# Nanobody variants against ribosomal protein uL14

The target is eukaryotic large ribosomal subunit protein uL14.

Target sequence: MSKRGRGGSSGAKFRISLGLPVGAVINCADNTGAKNLYIISVKGIKGRLNRLPSAGVGDMVMATVKKGKPELRKKVHPAVVIRQRKSYRRKDGVFLYFEDNAGVIVNNKGEMKGSAITGPVAKECADLWPRIASNAGSIA

Starting nanobody, numbered sequentially rather than by an antibody scheme: EVQLVESGGGLVQPGRSLTLSCAASGFTSGDILMGWYRQAPGKQRELVAAILGDSTNIADSVKGRFTISRDNAKNSIYLQMNSLRPEDTALYYCAALDFDVKRFYWGQGTQVTVSS

Predicted structure:
Amino acid sequence: MSKRGRGGSSGAKFRISLGLPVGAVINCADNTGAKNLYIISVKGIKGRLNRLPSAGVGDMVMATVKKGKPELRKKVHPAVVIRQRKSYRRKDGVFLYFEDNAGVIVNNKGEMKGSAITGPVAKECADLWPRIASNAGSIA
Amino acid sequence: EVQLVESGGGLVQPGRSLTLSCAASGFTSGDILMGWYRQAPGKQRELVAAILGDSTNIADSVKGRFTISRDNAKNSIYLQMNSLRPEDTALYYCAALDFDVKRFYWGQGTQVTVSS
């Protein structure tokens, strides 16, 4: 559907509360050997009133690994947020939240570095990232 | 207690170069991610470059023109900005992430204006 202004295709405006600012620490839910991800930037910056960018489910971020395999630590990796604790509203009016904040390491094309995901993947993330969806055991 | 002090901003003509520096003090951690972010009027703050240990990340919009370096002895980072363009005009912020206290620190920013 073609749309102009705010009525059409904008899925991120006012509908999803973004709970993960730059500096946030999230779990790494893939099987790469990384245990956590420290967010240092958010790709696809939205809105101009925010002082700091924030991420939510389905956003690609740049992150570093503090805990995990040595080859992953002290490097900057692209990652996609798959779960967030901050509640948000879906298009059908349902509010939901996840039990943790989590992400998975990807390359710049959105292809996972790992091959398995622990725990559910938010539908918003699965809809945007087919390679992540194909590795998901469940989609919520 | 933690302080980040930027310097080196100014007004320059397109095509020229500028070096920004940031001195950090008050950190208790040895492993600190440091970087430069910029914010143009009406825009969100965006990452320009970051450095952690030997690893660097440069934003695509400035790749090939900007480089980042760190002097660990001085706890300082530098942003070398070459071939400056009017779209590089922004307030440039030094930032640091202290992994031990899980806190992001920001400087007050230094203005870079690229205009003929």
């Amino acid at each position: 559907m073609s749309k102009r202004g705010r009525g059409g295709s904008s899925g991120a405006k006012f509908r999803i509360s973004l709970g993960l600012p730059v500096g946030a620490v999230i779990n790494c839910a893939d099987n790469t050997g990384a245990k956590n991800l420290y967010i240092i930037s958010v790709k696809g910056i939205k809105g101009r009133l925010n002082r700091l960018p924030s991420a939510g489910v389905g956003d690609m971020v740049m992150a570093t690994v503090k805990k995990g395999k040595p080859e992953l630590r002290k490097k900057v990796h692209p990652a996609v947020v798959i779960r967030q604790r901050k509640s948000y509203r879906r298009k059908d009016g349902v509010f939901l939240y996840f039990e943790d904040n989590a992400g998975v390491i990807v390359n710049n094309k959105g292809e996972m570095k790992g091959s398995a995901i622990t725990g559910p993947v938010a539908k918003e993330c699965a809809d945007l990232w087919p390679r992540i969806a194909s590795n998901a055991g469940s989609i919520a | 207690e933690v302080q980040l002090v930027e310097s080196g901003g100014g007004l320059v003509q397109p095509g020229r170069s500028l070096t920004l520096s940031c001195a950090a003090s008050g950190f208790t951690s040895g492993d600190i991610l440091m970087g430069w972010y910029r914010q143009a009027p009406g825009k969100q703050r965006e990452l320009v470059a970051a450095i952690l240990g030997d690893s660097t990340n440069i934003a695509d919009s400035v790749k090939g023109r900007f480089t980042i370096s760190r002097d660990n002895a001085k706890n300082s980072i530098y942003l070398q900005m070459n071939s400056l363009r009017p779209e590089d005009t922004a307030l440039y912020y030094c930032a640091a992430l202290d992994f031990d206290v899980k806190r992001f620190y920001w400087g007050q920013g230094t203005q870079v204006t690229v205009s003929s």

All structures and changes in binding described here are computed predictions, not measurements.

## Trial 1

Mutating the binder's Leu33 to Thr in CDR1 and Phe104 to Tyr in CDR3 gives a poorer predicted binder than the starting design, which remains the incumbent. In that design, Leu33 rests against target Ile40 and Thr64, and Phe104 against target Val22 and Gly23. The variant has no reliable modelled placement, so its contacts are unknown. Both mutations bring a hydroxyl to a largely nonpolar contact, where it may be costly to bury.

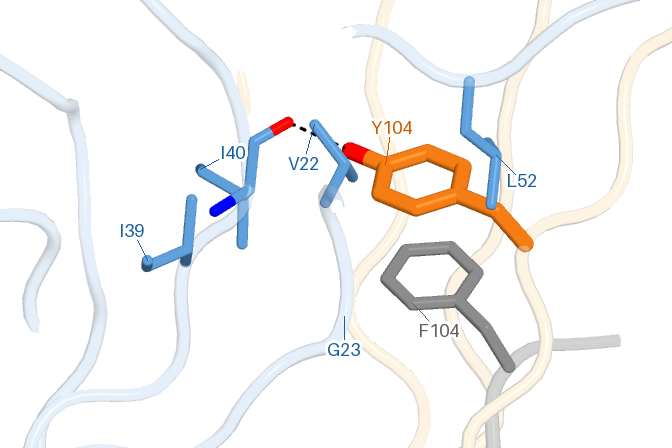
Binder Phe104 to Tyr near target Val22, Gly23 and Ile40, with the old side chain gray, the new one orange and target residues blue. Here and below, any dashes link polar atoms that lie close in one sampled model; a bond that most other predictions lack is treated as absent in the text.

## Trial 2

With Asp31 to His in CDR1 and Phe104 to Trp in CDR3, computed binding goes down. The incumbent's Asp31 only grazes target Lys66 and Lys74, and the new complex is too uncertain to interpret. His gives up a negative charge near those lysines, while Trp may be too large for the spot beside target Val22 and Gly23. Either could be responsible.

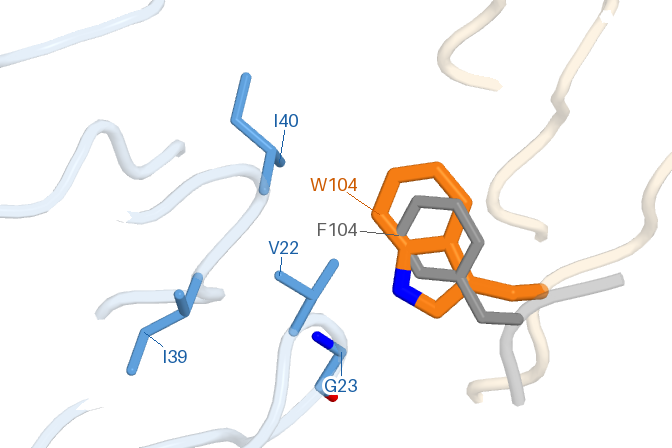
Binder Phe104 to Trp, with target Val22, Gly23, Ile39 and Ile40.

## Trial 3

The CDR1 pair Asp31 to Phe and Leu33 to Gln is inferior by the score. No dependable binding geometry emerges. Judging from the old contacts, Gln would put a polar amide against target Ile40 in place of a hydrocarbon, and Phe would offer no opposite charge to target Lys66 and Lys74.

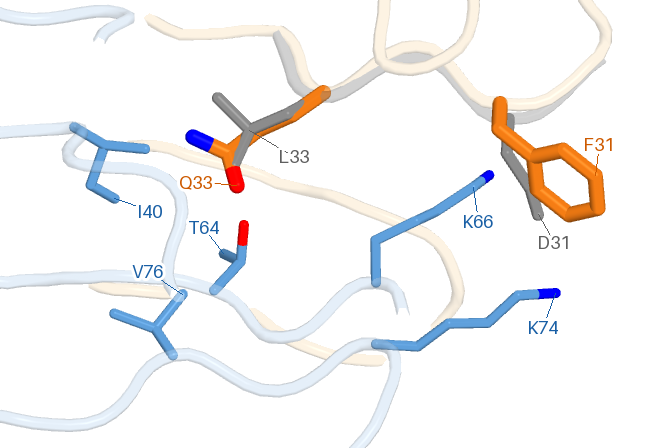
Binder Leu33 to Gln and Asp31 to Phe, overlaid on the incumbent's pose near target Ile40, Thr64, Lys66 and Lys74.

## Trial 4

Asp31 to Pro in CDR1, together with Ser55 to Thr in CDR2, is predicted to impair binding. Both original residues lie at the fringe of the interface, with Ser55 skimming the target loop from Lys74 to Val76. The variant cannot be placed with confidence. Pro removes a charge and restricts the backbone, and Thr adds a branch, but such faint original contacts do not settle the cause.

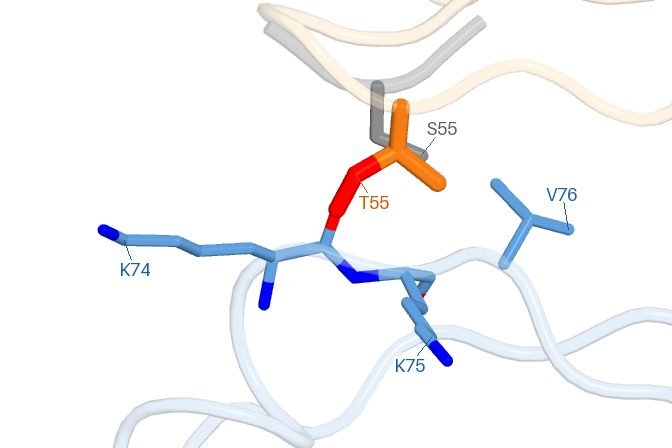
Binder Ser55 to Thr beside target Lys74, Lys75 and Val76.

## Trial 5

Asp31 to Asn in CDR1 and Lys102 to Pro in CDR3 leave computed binding about the same, and the incumbent stays. Asn31 remains marginally in touch with target Lys74, though no longer with Lys66. Binder residue 102 exchanges a contact with target Val25 for one with Tyr38. The mutations may each be tolerated here, or their effects may cancel.

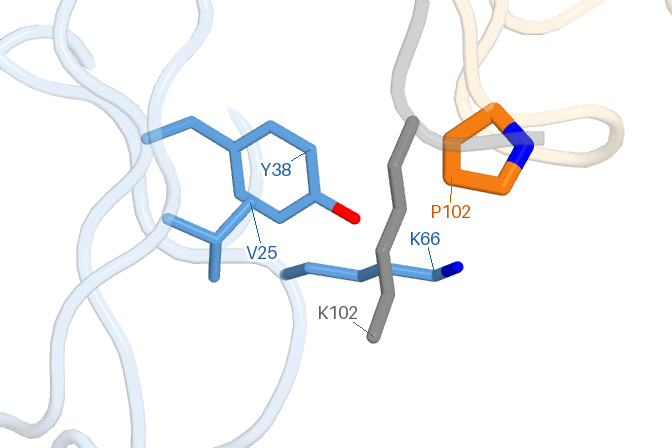
Binder Lys102 to Pro, with target Val25, Tyr38 and Lys66.

## Trial 6

For Asp31 to Gln in CDR1 with Phe104 to Tyr in CDR3, the predicted effect is negative. The modelled complex is too uncertain to show what becomes of the contact with target Val22 and Gly23. Trials 1 and 2 also replace Phe104 and fall behind, suggesting that this patch prefers a plain phenyl ring, although a second mutation clouds each comparison.

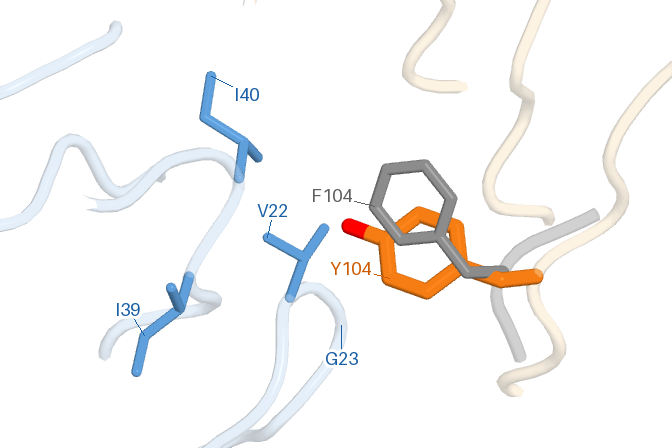
Binder Phe104 to Tyr, superimposed on the incumbent's pose near target Val22, Gly23 and Ile40.

## Trial 7

The single CDR3 mutation Phe99 to Leu gives a far better predicted binder, which becomes the incumbent. Like Phe, Leu lies against target Tyr38 and Lys66, but it also makes a backbone hydrogen bond to Tyr38.

Other binder residues gain contacts too: Asp31 meets target Lys66, Asp100 forms a salt bridge with that lysine, and Lys102 reaches target Tyr38. A plausible reading is that replacing the rigid ring with a smaller aliphatic group lets CDR3 settle closer while keeping its hydrophobic contact.

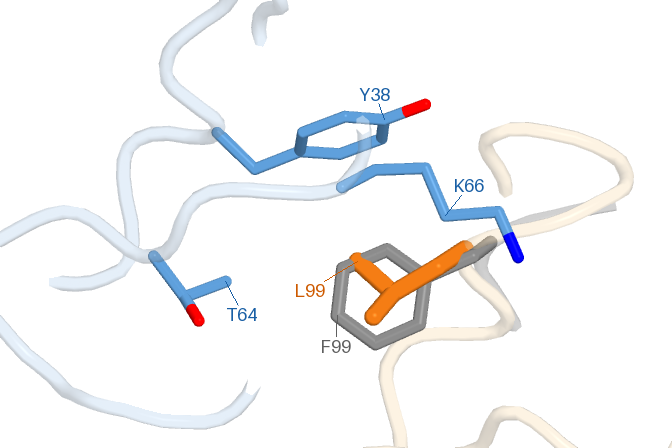
Binder Phe99 to Leu among target Tyr38, Thr64 and Lys66.

## Trial 8

Computed binding goes up with Leu52 to Ile in CDR2 and Lys102 to Asp in CDR3, and both are carried forward. Ile52 keeps the contact with target Lys74 and adds Lys75. Asp102 gives up target Val25 but stays against Tyr38, hydrogen bonds to it and forms a salt bridge with Lys66.

Meanwhile, the binder's Asp31 moves its salt bridge from target Lys66 to Lys74, and framework Gln44 trades contact with target Ile45 for a hydrogen bond to the backbone of target Arg48. The new polar pairings may help, but neither mutation can be credited alone.

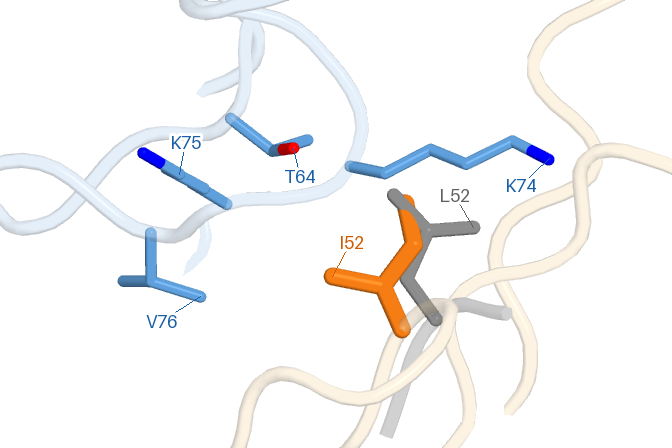
Binder Leu52 to Ile, with target Thr64, Lys74, Lys75 and Val76.

## Trial 9

Leu97 to Arg in CDR3 is predicted to impair binding severely. Arg retains Leu's contact with target Tyr38 and adds a hydrogen bond, while binder Asp102 loses both its hydrogen bond and its packing there. New contacts from binder Gln39 to target Asn50 and binder Phe104 to target Tyr38 do not compensate. The long, charged side chain probably competes with Asp102 and is costly to shield from water.

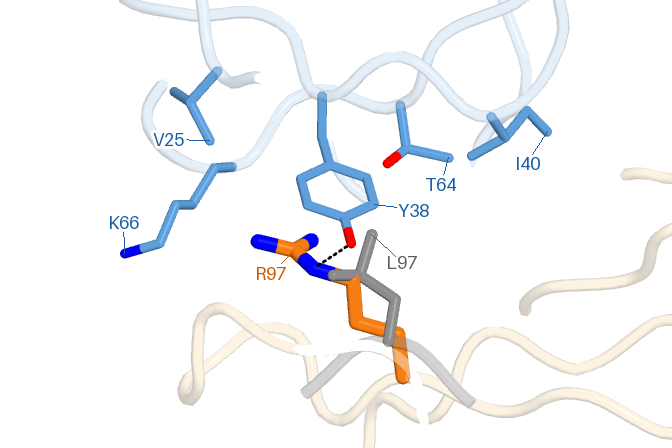
Binder Leu97 to Arg near target Val25, Tyr38, Ile40 and Lys66.

## Trial 10

Ala50 to Leu in CDR2 is far inferior by the score. Ala hardly reaches target Ile40, whereas Leu sits against it. However, binder Leu47 loses its own contact with Ile40, and binder Ser55 and Asn57 part from target Lys75 and Val76, although binder Asp102 gains packing against target Lys66. The added bulk seems to act as a wedge, making a contact at its neighbours' expense.

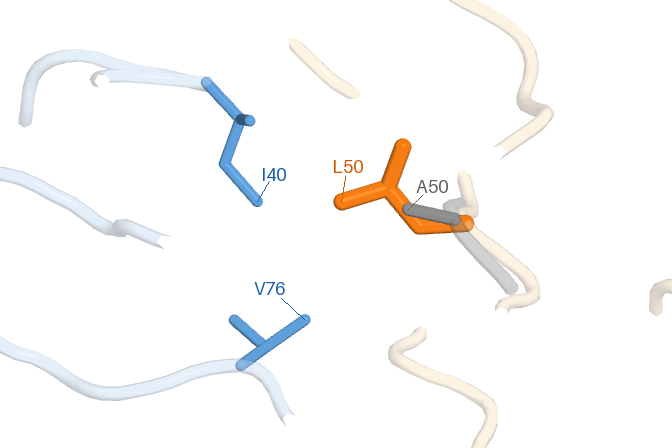
Binder Ala50 to Leu beside target Ile40 and Val76.

## Trial 11

In CDR3, Leu99 to Met and Asp102 to Lys have a positive predicted effect, and this variant becomes the incumbent. In the previous incumbent, Leu99 packs only against target Tyr38. Met spans target Tyr38, Thr64 and Lys66 and makes the backbone hydrogen bond to Tyr38. The restored Lys102 lies against target Val25 and Tyr38, without Asp's hydrogen bond or salt bridge.

Binder Asp31 pairs with target Lys66 again, and framework Gly42 gains a backbone hydrogen bond to target Asn50, while binder Asp60 loses a salt bridge with target Lys43. Met's flexible reach may suit this surface, though its share of the gain is not isolated.

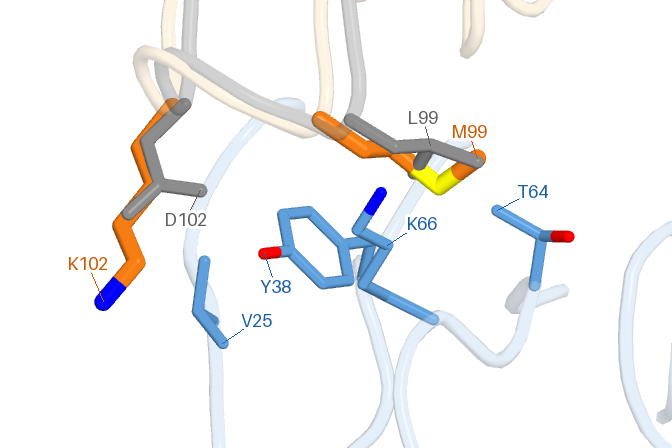
Binder Leu99 to Met and Asp102 to Lys, with target Val25, Tyr38, Thr64 and Lys66.

## Trial 12

Asn57 to Tyr in CDR2 and Val101 to Ala in CDR3 are roughly neutral by the score and are not kept. Tyr57 adds target Met62 to the existing contact with Val76, while binder residue 101 has no lasting contact in either form. Binder Ser55 gains a hydrogen bond to the backbone of target Lys74. These gains may be offset by the loss of framework hydrogen bonds to target Lys46 and Asn50, and of binder Lys102's contact with target Tyr38.

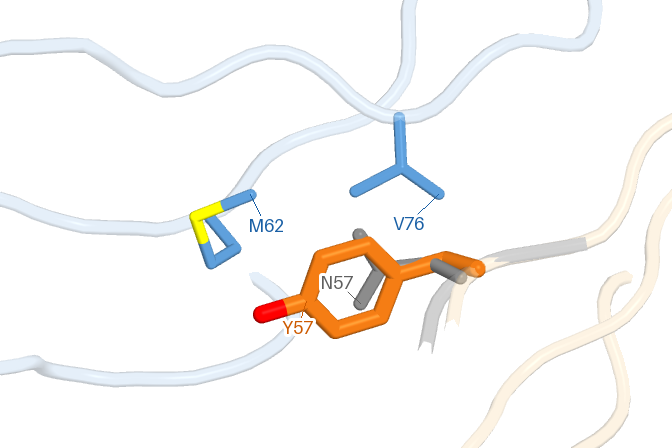
Binder Asn57 to Tyr near target Met62 and Val76.

## Trial 13

Computed binding goes down sharply with Asp31 to Ser in CDR1 and Met99 to Asp in CDR3. The variant's position on the target is unresolved. Ser cannot reproduce Asp31's salt bridge with target Lys66, and Asp99 would put a short, charged group where Met stretches across target Tyr38, Thr64 and Lys66. Both are plausible costs.

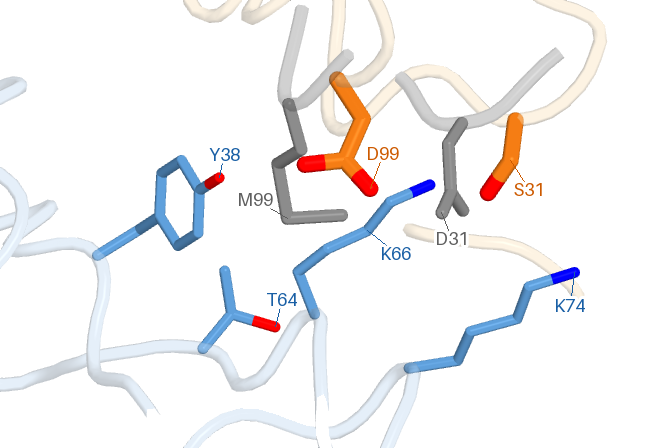
Binder Met99 to Asp and Asp31 to Ser, overlaid on the incumbent's pose near target Tyr38, Thr64, Lys66 and Lys74.

## Trial 14

Leu33 to Thr in CDR1 plus Met99 to Val in CDR3 makes a much poorer predicted binder. In the incumbent, these residues together cover target Tyr38, Ile40 and Thr64, all on strands. No trustworthy arrangement is predicted for the variant. Both replacements are shorter and branch next to the backbone, so they may fail to reach across that surface.

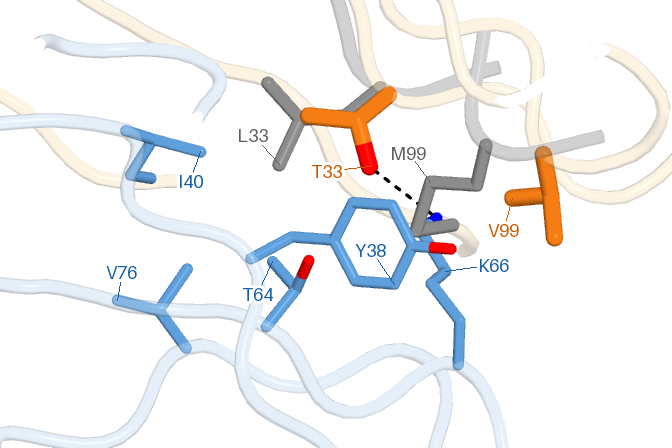
Binder Met99 to Val and Leu33 to Thr, with target Tyr38, Ile40, Thr64 and Lys66.

## Trial 15

On its own, Met99 to Val in CDR3 has a strongly negative predicted effect. Val keeps the backbone hydrogen bond and the contacts with target Tyr38 and Lys66, but misses Thr64. Binder Asp31 loses its packing and salt bridge with target Lys66, and binder Gln44 leaves target Pro53.

Missing Thr64 is unlikely to be the whole explanation, since Leu99 does well without it in trial 7. Val's short, beta-branched shape may also disturb the charge pairing around target Lys66.

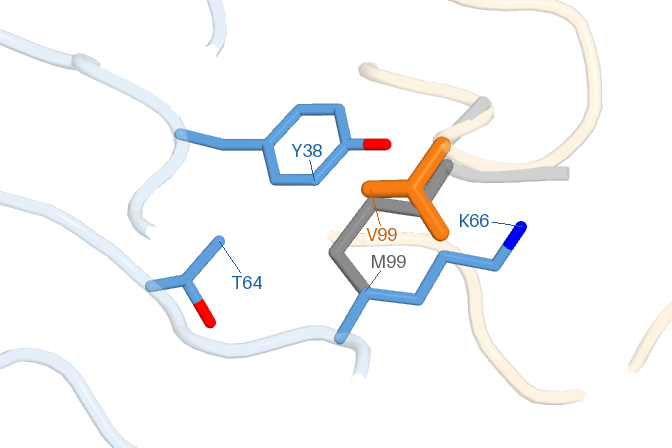
Binder Met99 to Val among target Tyr38, Thr64 and Lys66.

## Trial 16

Ile52 to Trp in CDR2 is predicted to impair binding greatly. Trp keeps Ile's contact with target Lys74 and extends to Thr64, Val65 and Lys66. Yet packing is lost between binder Asp31 and target Lys66, binder Ser55 and target Lys75, and binder Lys102 and target Tyr38. As in trial 10, a larger side chain appears to touch more of the target while spoiling the surrounding fit.

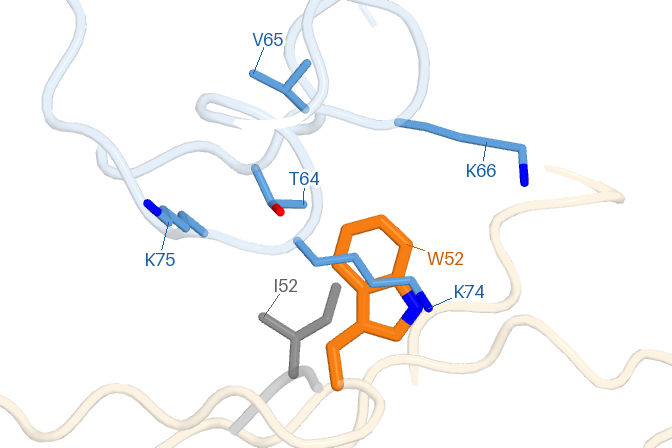
Binder Ile52 to Trp beside target Thr64, Val65, Lys66 and Lys74.

## Trial 17

The combination of Asp31 to Ser in CDR1 and Ser55 to Ile in CDR2 is far inferior by the score. The incumbent's Asp31 pairs with target Lys66, and its Ser55 sits against target Lys75. The variant's contacts cannot be read reliably. Loss of the charge, crowding of the target loop by Ile, or both could explain the drop.

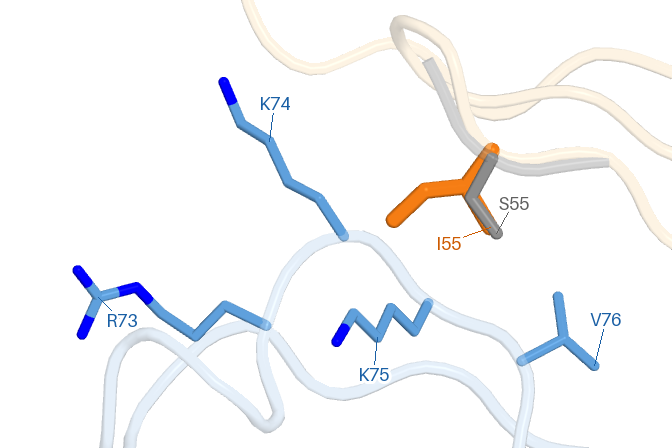
Binder Ser55 to Ile, superimposed on the incumbent's pose near target Arg73, Lys74, Lys75 and Val76.

## Trial 18

With Lys102 to Leu in CDR3, computed binding goes down. Lys touches target Val25 and Tyr38, whereas Leu retains only Tyr38. Backbone hydrogen bonds from binder Met99 to target Tyr38 and binder Gly42 to target Asn50 also disappear. Since the Pro and Asp variants lack the Val25 contact without falling behind, a shift in how the binder sits may matter more than that loss.

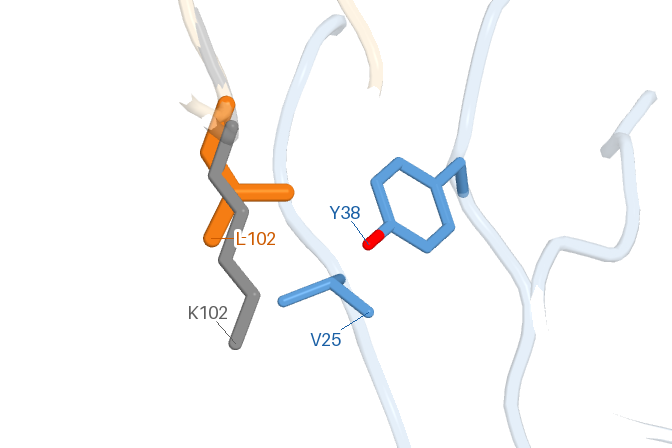
Binder Lys102 to Leu, with target Val25 and Tyr38.

## The best design and what the target favors

The best design is the incumbent from trial 11, a far better predicted binder than the start, with a confidently modelled interface. Its net mutations are Leu52 to Ile and Phe99 to Met.

Final sequence: EVQLVESGGGLVQPGRSLTLSCAASGFTSGDILMGWYRQAPGKQRELVAAIIGDSTNIADSVKGRFTISRDNAKNSIYLQMNSLRPEDTALYYCAALDMDVKRFYWGQGTQVTVSS

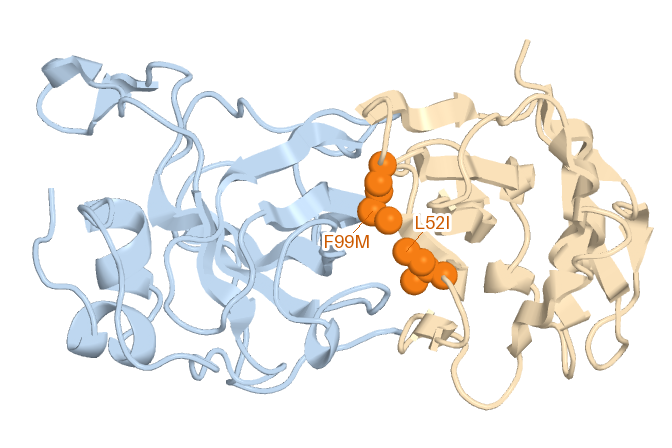
The final complex, with the target pale blue, the binder pale orange and side chains that differ from the start as orange spheres.

The predictions favor nonpolar side chains over the target's strands, with binder Leu33, Leu47, Leu97 and Met99 covering target Tyr38, Ile40 and Thr64. The clearest preference is at binder position 99, for a flexible chain such as Met or Leu over Phe or Val. Binder Phe104 appears to suit target Val22 and Gly23, though the evidence there and at position 33 comes only from paired mutations.

Around this core, the favored design pairs binder Asp31 and Asp100 with target Lys66, lays binder Lys102 across target Val25 and Tyr38, and fits CDR2 Ile52, Ser55 and Asn57 along target Lys74 to Val76. The framework contributes hydrogen bonds through Tyr37, Gly42 and Gln44, while its Arg45 and Trp106 rest against target Leu52.

In the binder, the predictions argue against extra bulk at positions 50 and 52, Arg at 97, short side chains at 99 and Leu at 102. They favor side chains that preserve their neighbours' interactions over those that gain contacts by displacing them.